A tryptophan on a beta strand was the most distinctive residue of this site on a cyanobacterial BON domain-containing protein. The binder was an antibody Fv, and the sequence used for its target may represent just one domain of that protein.

Target: MGWLQRLFGMEKPQNAEVNPTPQSIAQTPSTNAAPTATQSIPPERLGLSGEYDQSGLAKRVALAFDEDPQLDDVNTLWVAQTGSTVVLKGKVPSQEILNKMISVARSVNGTTDVDTNQATIG

Starting antibody: VH: QVQLQESGPGLVKPSETLSLTCTVSGSSIRYYFWHWVRQPPGKGLEGLGVINPSGDAEYNSALMSRVTISKDNSKSQVSLKMSSLTAADTAVYYCARESATLYLDVWGQGTTVTVSS VL: DIQMTQSPSSLSASLGDRVTISCSASQGISNFVNWYQQKPDGTVKLLIYYAKYLQSGVPSRFSGSGSGTDYTLTISSLQPEDIATYYCQQNYGPLVTFGGGTKLEIK

Folding the sequences together gives this model.
């Protein structure tokens, strides 16, 4: 069972991307989206298909873990987010794997920090 | 619509064990962190513990010798057991769900437990 | 466990007043703080998460701020429906803990 199914109970959407192009960035001056014509989707709220998603960063990090052969079978850890901070909670098999997860999470657009205070090796 | 309902005895005797059940409808319990929180009369909210999706729990350090949290995914139930009750354990007991955004987003109605001889 | 010290424990204010409630953690909690409103009937509602973000459906007169160990909830113009007890809550450690609460009354 992949990270998205385990953490969010969802099938991977068709065309899901770790760093998608925002769907609602109709930023031309002539559109009636003028009140939101600037950055209307914060990077941490960008969903798997470029839609607004309150948990978008956490889901995109989960997808990034699904796409990494070293991480796709880790099943004792959970990904959450608060603002643009990714939070890893639970147990990881080794420090090497934890370091890899931190690196992958930091590489996802919208991550400003990775917190591991609730993550343990075991 | 997600709903949480606590149930259990309203009156228990000192030294006995409290057993409460939180029944969850409208959501799977597999994917979330589940909390028990209590509130003594006229006092504030106190977290008792949390159970993660794998069934491992963390407990309030002052109570950890007396508290056990468990869950049954097939019954959509999260349970609290607390041993060696005293009058100080008289409170309203809530269960609550922790969302992926790290706050308690759905709360139960609460169930009143009175510890009295 | 991370202790949350909330002040004042009770507060009486007039309609339209600006109200500020403070919460201090026993260690840095990196903005992992939420604010809840408990109405007199016992129902609990999230107001602010991650120190400063307003929950959907919460009036804009509520705001949160702070960093490190010190956080505040502000009501910019007190309304009658704001009679309640307010709690800060940290989720930095594995166990959530709450401040002692602030009972808000309107005089």
């Amino acid at each position: 069972m992949g990270w998205l199914q385990r953490l969010f109970g969802m099938e991977k959407p068709q065309n899901a991307e770790v760093n998608p192009t925002p769907q609602s960035i109709a930023q031309t001056p002539s559109t009636n989206a003028a009140p939101t014509a600037t950055q209307s989707i914060p990077p941490e709220r960008l969903g798997l298909s470029g839609e607004y998603d309150q948990s978008g960063l956490a889901k995109r990090v989960a997808l990034a873990f699904d796409e990494d052969p070293q991480l796709d079978d880790v099943n004792t850890l959970w990904v959450a987010q608060t603002g643009s901070t990714v939070v890893l909670k639970g147990k990881v098999p080794s420090q090497e794997i934890l370091n890899k997860m931190i690196s992958v999470a930091r590489s996802v657009n919208g991550t400003t920090d990775v917190d591991t205070n609730q993550a343990t090796i075991g | 619509q997600v709903q949480l309902q606590e149930s259990g005895p309203g009156l228990v005797k000192p030294s006995e064990t409290l057993s409460l059940t939180c029944t969850v409808s409208g959501s799977s319990i597999r994917y979330y962190f589940w909390h028990w929180v209590r509130q003594p009369p006229g006092k504030g909210l106190e977290g008792l513990g949390v159970i993660n999706p794998s069934g491992d729990a963390e407990y309030n350090s002052a109570l950890m010798s007396r508290v056990t949290i468990s869950k049954d995914n097939s019954k959509s139930q999260v349970s609290l057991k607390m041993s060696s009750l005293t009058a100080a354990d008289t409170a309203v007991y809530y269960c609550a769900r922790e969302s992926a955004t790290l706050y308690l987003d759905v709360w139960g109605q609460g169930t009143t437990v009175t510890v009295s001889s | 466990d991370i202790q949350m010290t909330q002040s004042p424990s009770s507060l009486s204010a007039s309609l339209g007043d600006r109200v500020t409630i403070s919460c201090s953690a026993s260690q840095g909690i990196s903005n992992f703080v939420n604010w809840y409103q408990q109405k007199p009937d016992g129902t609990v509602k999230l107001l602010i998460y991650y120190a400063k973000y307003l929950q959907s459906g919460v009036p804009s007169r509520f705001s949160g701020s702070g960093s490190g160990t010190d956080y505040t909830l502000t009501i910019s113009s007190l309304q009658p429906e704001d009679i309640a007890t307010y709690y800060c809550q940290q989720n930095y450690g594995p166990l959530v803990t709450f401040g002692g609460g602030t009972k808000l009354e309107i005089k």

All structures and outcomes here came from a prediction model, so real binding may differ. Numbering runs sequentially along each chain, and residues not marked heavy or light belong to the target.

At the start, heavy Phe33, Pro53 and Ser54 surrounded that tryptophan, Trp78. Heavy Glu98 formed a salt bridge with Lys89, and heavy Leu102 lay across the neighboring strands. The light chain reached Arg45, Thr82, Asn117 and Gln118, among others. Each design was made from the incumbent, the best so far, and compared with it.

## Design 1

With heavy p.Pro53Tyr, heavy p.Ser54Tyr and light p.Tyr92Thr, predicted binding was weaker. The two small CDR-H2 residues had rested against Trp78, while light Tyr92 had lain against Asn117 and made backbone hydrogen bonds to it and Gln118. The model could not place the variant reliably. Two added rings may have crowded Trp78, or threonine may have covered Asn117 poorly.

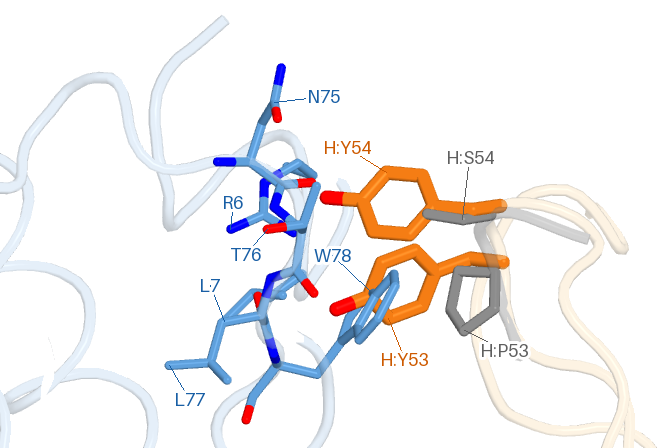
Heavy p.Pro53Tyr and p.Ser54Tyr are overlaid on the earlier pose near Arg6, Asn75 and Trp78, with old side chains gray, new ones orange and target residues blue. Dashes in these pictures mark polar contacts in a single prediction; the text goes by what most predictions agree on, which may be fewer bonds.

## Design 2

Heavy p.Tyr31Leu and p.Leu102Trp had a strongly negative predicted effect. In CDR-H1, heavy Tyr31 had touched Arg6 and Gly9; in CDR-H3, heavy Leu102 had fitted against Ala80, Thr82, Val87 and Lys89. No dependable pose emerged. Tryptophan was plausibly too large for that patch, though losing the tyrosine could also have mattered.

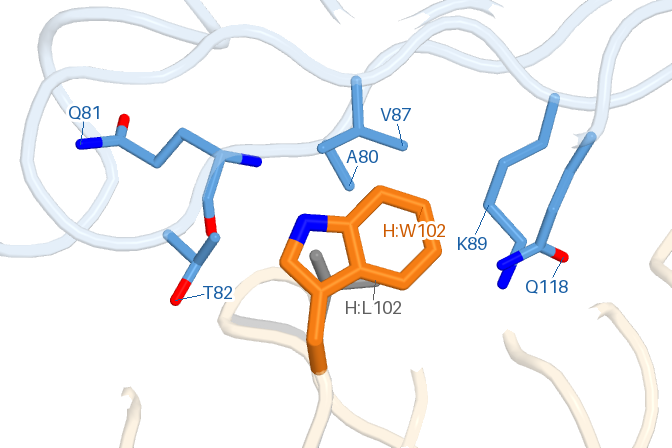
Heavy p.Leu102Trp is superimposed on the earlier pose beside Ala80, Thr82, Val87 and Lys89.

## Design 3

The antibody carrying heavy p.Ser54Asp and light p.Gly93Gln was expected to be a much stronger binder, and it became the incumbent. Heavy Asp54 met Trp78 as the serine had. Light Gln93, in CDR-L3, grazed Asn117 as well as Gln118, while light Tyr53 left Gly83. These small changes hardly explained the gain, although replacing a flexible glycine may have steadied the loop.

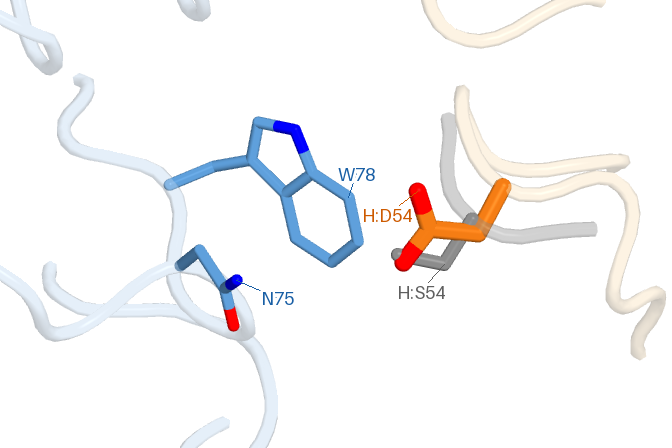
Heavy p.Ser54Asp is shown with Asn75 and Trp78.

## Design 4

Predicted binding became far weaker with heavy p.Pro53Val and the reversion heavy p.Asp54Ser. Both positions had bordered Trp78, and the variant's placement was uncertain. Proline restricts the backbone in a way valine cannot, so CDR-H2 may have lost its shape, but giving up the aspartate could have contributed too.

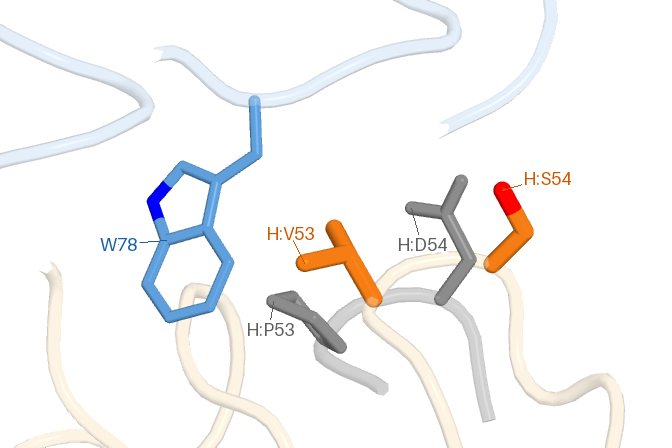
Heavy p.Pro53Val and p.Asp54Ser appear next to Trp78.

## Design 5

For heavy p.Phe33Pro, p.Pro53Arg and p.Glu98Leu together, the predicted effect was very negative. They removed a ring that touched Trp78 and Lys89, a second contact with Trp78, and the acidic partner of Lys89. The model found no convincing arrangement, and any of these losses could have been responsible.

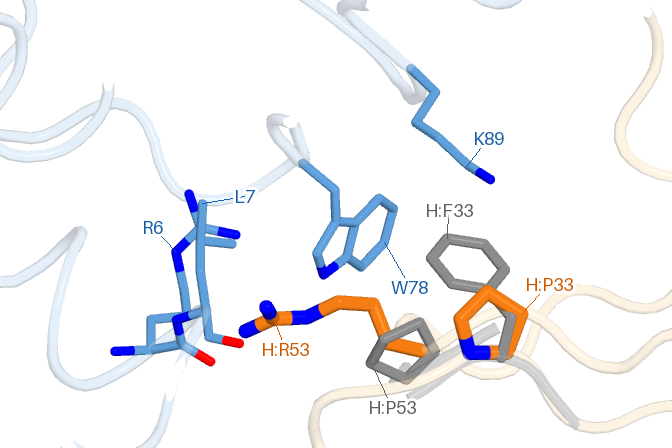
Heavy p.Pro53Arg and p.Phe33Pro are laid onto the earlier pose near Trp78 and Lys89.

## Design 6

Combining heavy p.Glu98Arg with light p.Tyr49Phe gave a much weaker expected binder. The first put a positive charge where glutamate had paired with Lys89. The second removed the hydroxyl from a framework tyrosine that had hydrogen bonded to Arg45. Charge repulsion was a reasonable suspect, but the new pose was too uncertain to check.

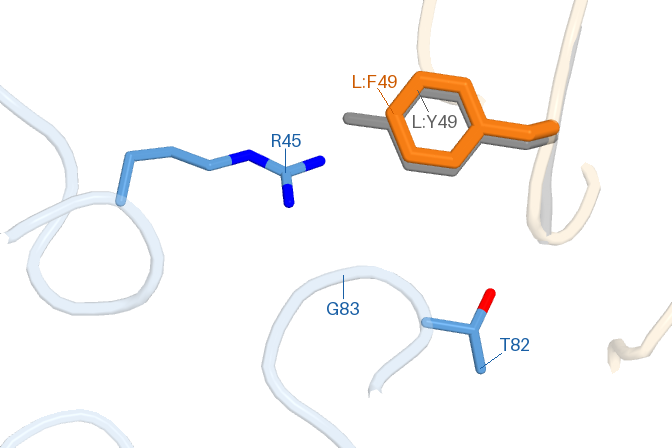
Light p.Tyr49Phe is overlaid on the earlier pose with Arg45, Thr82 and Gly83.

## Design 7

Heavy p.Tyr31Val and p.Phe33Tyr left predicted binding much weaker, with no trustworthy pose. Heavy Tyr31 had spanned Arg6, Leu7 and Gly9, probably too broad a surface for valine. At heavy position 33, the added hydroxyl may have lacked room beside Trp78 and Lys89.

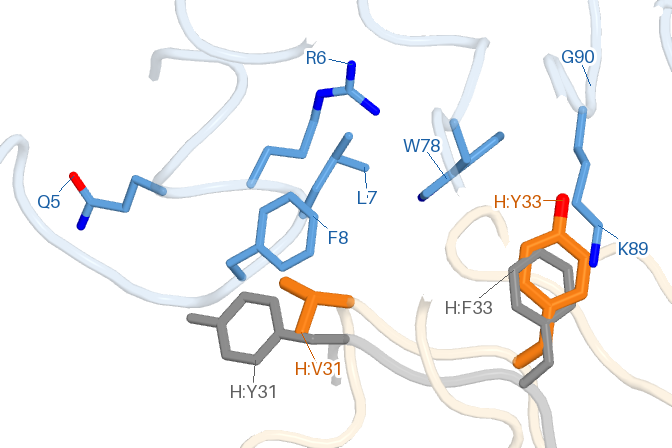
Heavy p.Tyr31Val and p.Phe33Tyr are shown with Arg6, Leu7, Trp78 and Lys89.

## Design 8

The predicted effect of heavy p.Ala100Pro and light p.Leu95Phe was positive, and both were carried forward. Heavy Pro100 kept the alanine's contact with Phe8 and its backbone hydrogen bond to Gln81, and also reached Ser55. Heavy Thr101 gained Ser55 and Gln81, while heavy Leu102 lost Thr82.

Proline may have held CDR-H3 in a shape suited to the Gln81 strand. Light position 95 had no persistent target contact before or after, so any contribution from it was presumably indirect.

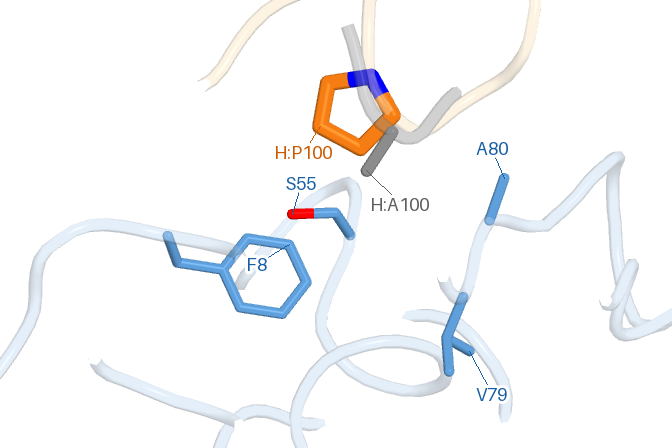
Heavy p.Ala100Pro is drawn with Phe8, Ser55, Val79 and Ala80.

## Design 9

Adding heavy p.Asp56Glu, heavy p.Leu104Phe and light p.Pro94Ile made predicted binding stronger, and this design took over as incumbent. Neither heavy position touched the target consistently, and light Ile94 met Gln118 just as the proline had. The contacts left the improvement unexplained; better packing within the antibody was one possibility.

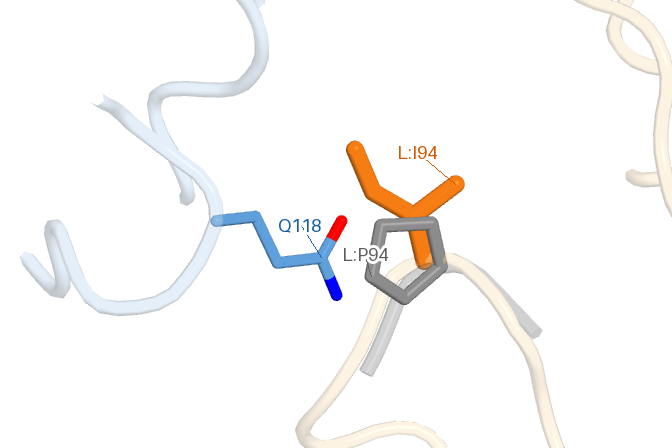
Light p.Pro94Ile is shown beside Gln118.

## Design 10

Heavy p.Asn52Asp with light p.Tyr50His was expected to make a far weaker binder. Heavy position 52 exchanged its Trp78 contact for a salt bridge with Lys91. In CDR-L2, light Tyr50 had covered Thr82 and Thr85 and hydrogen bonded to the latter, whereas histidine touched and bonded to Thr82 alone.

The pose shifted, and heavy Tyr31 lost Leu7, Phe8 and Gly9 while picking up Met1 and Trp78. The new charge pair apparently did not make up for the disrupted packing.

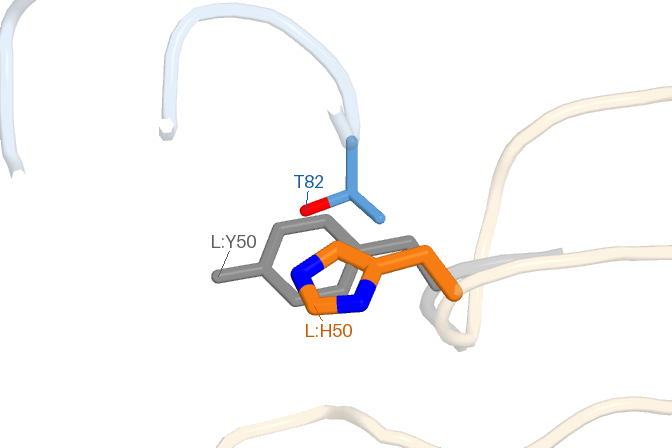
Light p.Tyr50His appears near Thr82, with the old binder laid onto the new pose.

## Design 11

A large negative predicted effect followed heavy p.Asn52Phe and the reversion light p.Phe95Leu. Heavy Phe52 still touched Trp78, and light position 95 remained without a steady contact. Elsewhere, heavy Pro100 lost Ser55, heavy Thr101 lost Gln81 and light Tyr50 no longer rested on Thr85, though heavy Leu102 regained Thr82. Either extra bulk at Trp78 or altered internal packing could have displaced these loops.

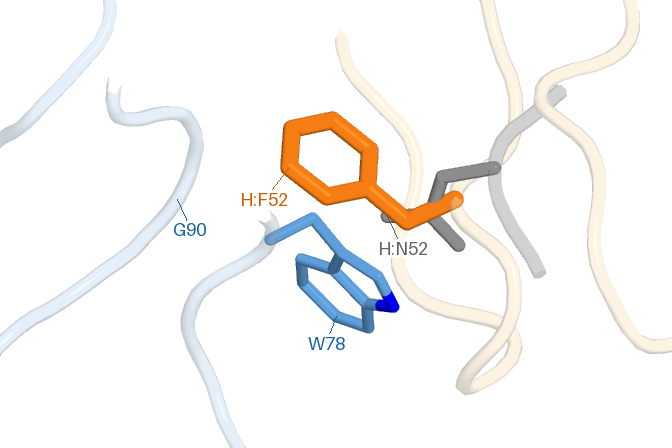
Heavy p.Asn52Phe is drawn with Trp78 and Gly90.

## Design 12

With heavy p.Asp54Leu and p.Leu102Phe, the antibody was expected to bind much more weakly. Heavy Asp54 had adjoined Trp78, and heavy Leu102 had sat on Ala80, Gln81 and Val87. The variant could not be placed with confidence. As in design 2, an aromatic ring may have overfilled the leucine's space, but neither design tested that alone.

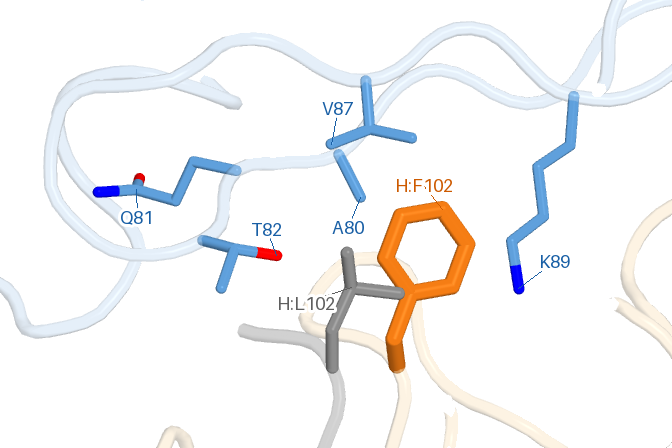
Heavy p.Leu102Phe is shown among Ala80, Gln81, Thr82, Val87 and Lys89.

## Design 13

Predicted binding was far weaker for heavy p.Asn52Leu, heavy p.Asp54Tyr and light p.Asn91Gln. Both heavy positions lost Trp78. Heavy Tyr54 instead reached Arg6, Asn75 and Thr76, hydrogen bonding to the Asn75 backbone, while light position 91 kept its backbone bond to Gln118.

Despite other new contacts, heavy Tyr31 lost Phe8, heavy Pro100 lost Ser55 and heavy Thr101 lost Gln54. This suggested that the peripheral gains were worth less than the original fit.

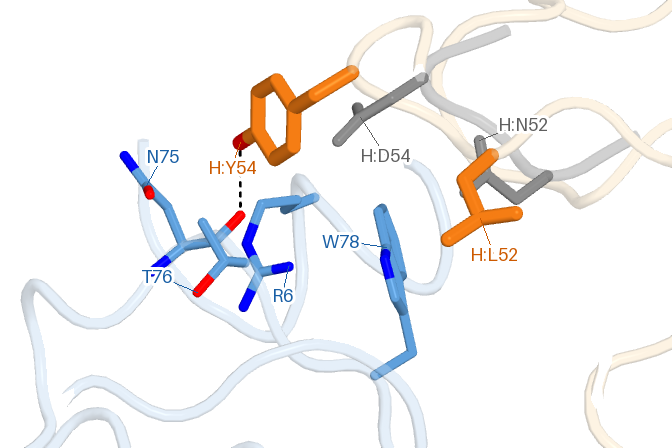
Heavy p.Asp54Tyr and p.Asn52Leu appear with Arg6, Asn75, Thr76 and Trp78.

## Design 14

Heavy p.Tyr31Phe and p.Pro100Trp had a sharply negative predicted effect. Heavy Phe31 preserved the tyrosine's contacts from Arg6 to Gly9. Heavy Trp100 kept Phe8 and the Gln81 backbone bond, traded Ser55 for Leu7 and Trp78, and hydrogen bonded to the Leu7 backbone. However, heavy Thr101 lost Gln54, Ser55 and Gln81. The large indole may have pushed CDR-H3 out of position, although the missing tyrosine hydroxyl could not be excluded as a cause.

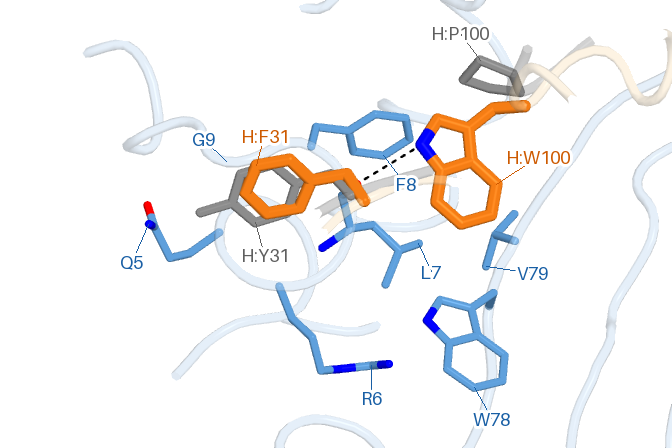
Heavy p.Tyr31Phe and p.Pro100Trp are shown with Arg6, Leu7, Phe8, Gly9 and Trp78.

## What the predictions favored

Design 9 was the best overall, with a confidently modelled interface and much stronger predicted binding than the start. It carried heavy p.Ser54Asp, p.Asp56Glu, p.Ala100Pro and p.Leu104Phe, plus light p.Gly93Gln, p.Pro94Ile and p.Leu95Phe.

Final antibody: VH: QVQLQESGPGLVKPSETLSLTCTVSGSSIRYYFWHWVRQPPGKGLEGLGVINPDGEAEYNSALMSRVTISKDNSKSQVSLKMSSLTAADTAVYYCARESPTLYFDVWGQGTTVTVSS VL: DIQMTQSPSSLSASLGDRVTISCSASQGISNFVNWYQQKPDGTVKLLIYYAKYLQSGVPSRFSGSGSGTDYTLTISSLQPEDIATYYCQQNYQIFVTFGGGTKLEIK

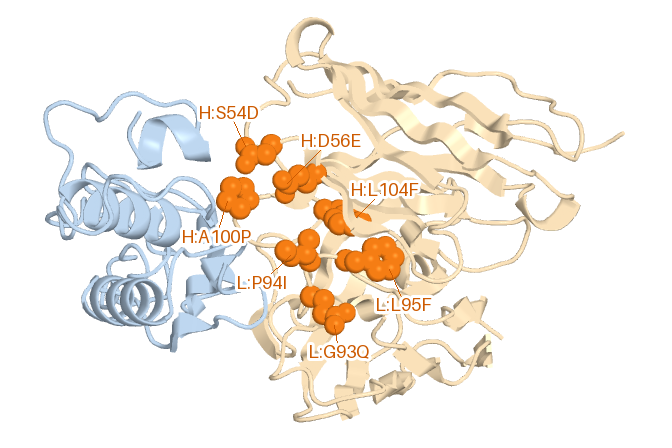
The final complex has the target in pale blue, the binder in pale orange and the side chains that differ from the start as orange spheres.

Because mutations always came in groups, the preferences at individual positions remained inferences. Around Trp78, the predictions favored heavy Phe33 with compact Asn52, Pro53 and Asp54, alongside acidic heavy Glu98 for Lys89. They favored an aromatic heavy Tyr31 over Arg6 to Gly9, a small, rigid heavy Pro100 bonded to the Gln81 backbone, heavy Thr101 against Gln54 and Ser55, and aliphatic heavy Leu102 on Ala80 and Val87. The preferred light chain offered tyrosine hydroxyls from Tyr49 and Tyr50 to Arg45 and Thr85, and CDR-L3 backbone bonds to Asn117 and Gln118.

The changes to avoid, according to these predictions, were bulkier residues at heavy positions 52 to 54, aromatic rings at heavy 100 or 102, loss of the acid facing Lys89, and new contacts made at the expense of the fit around Trp78, Phe8 and Gln81.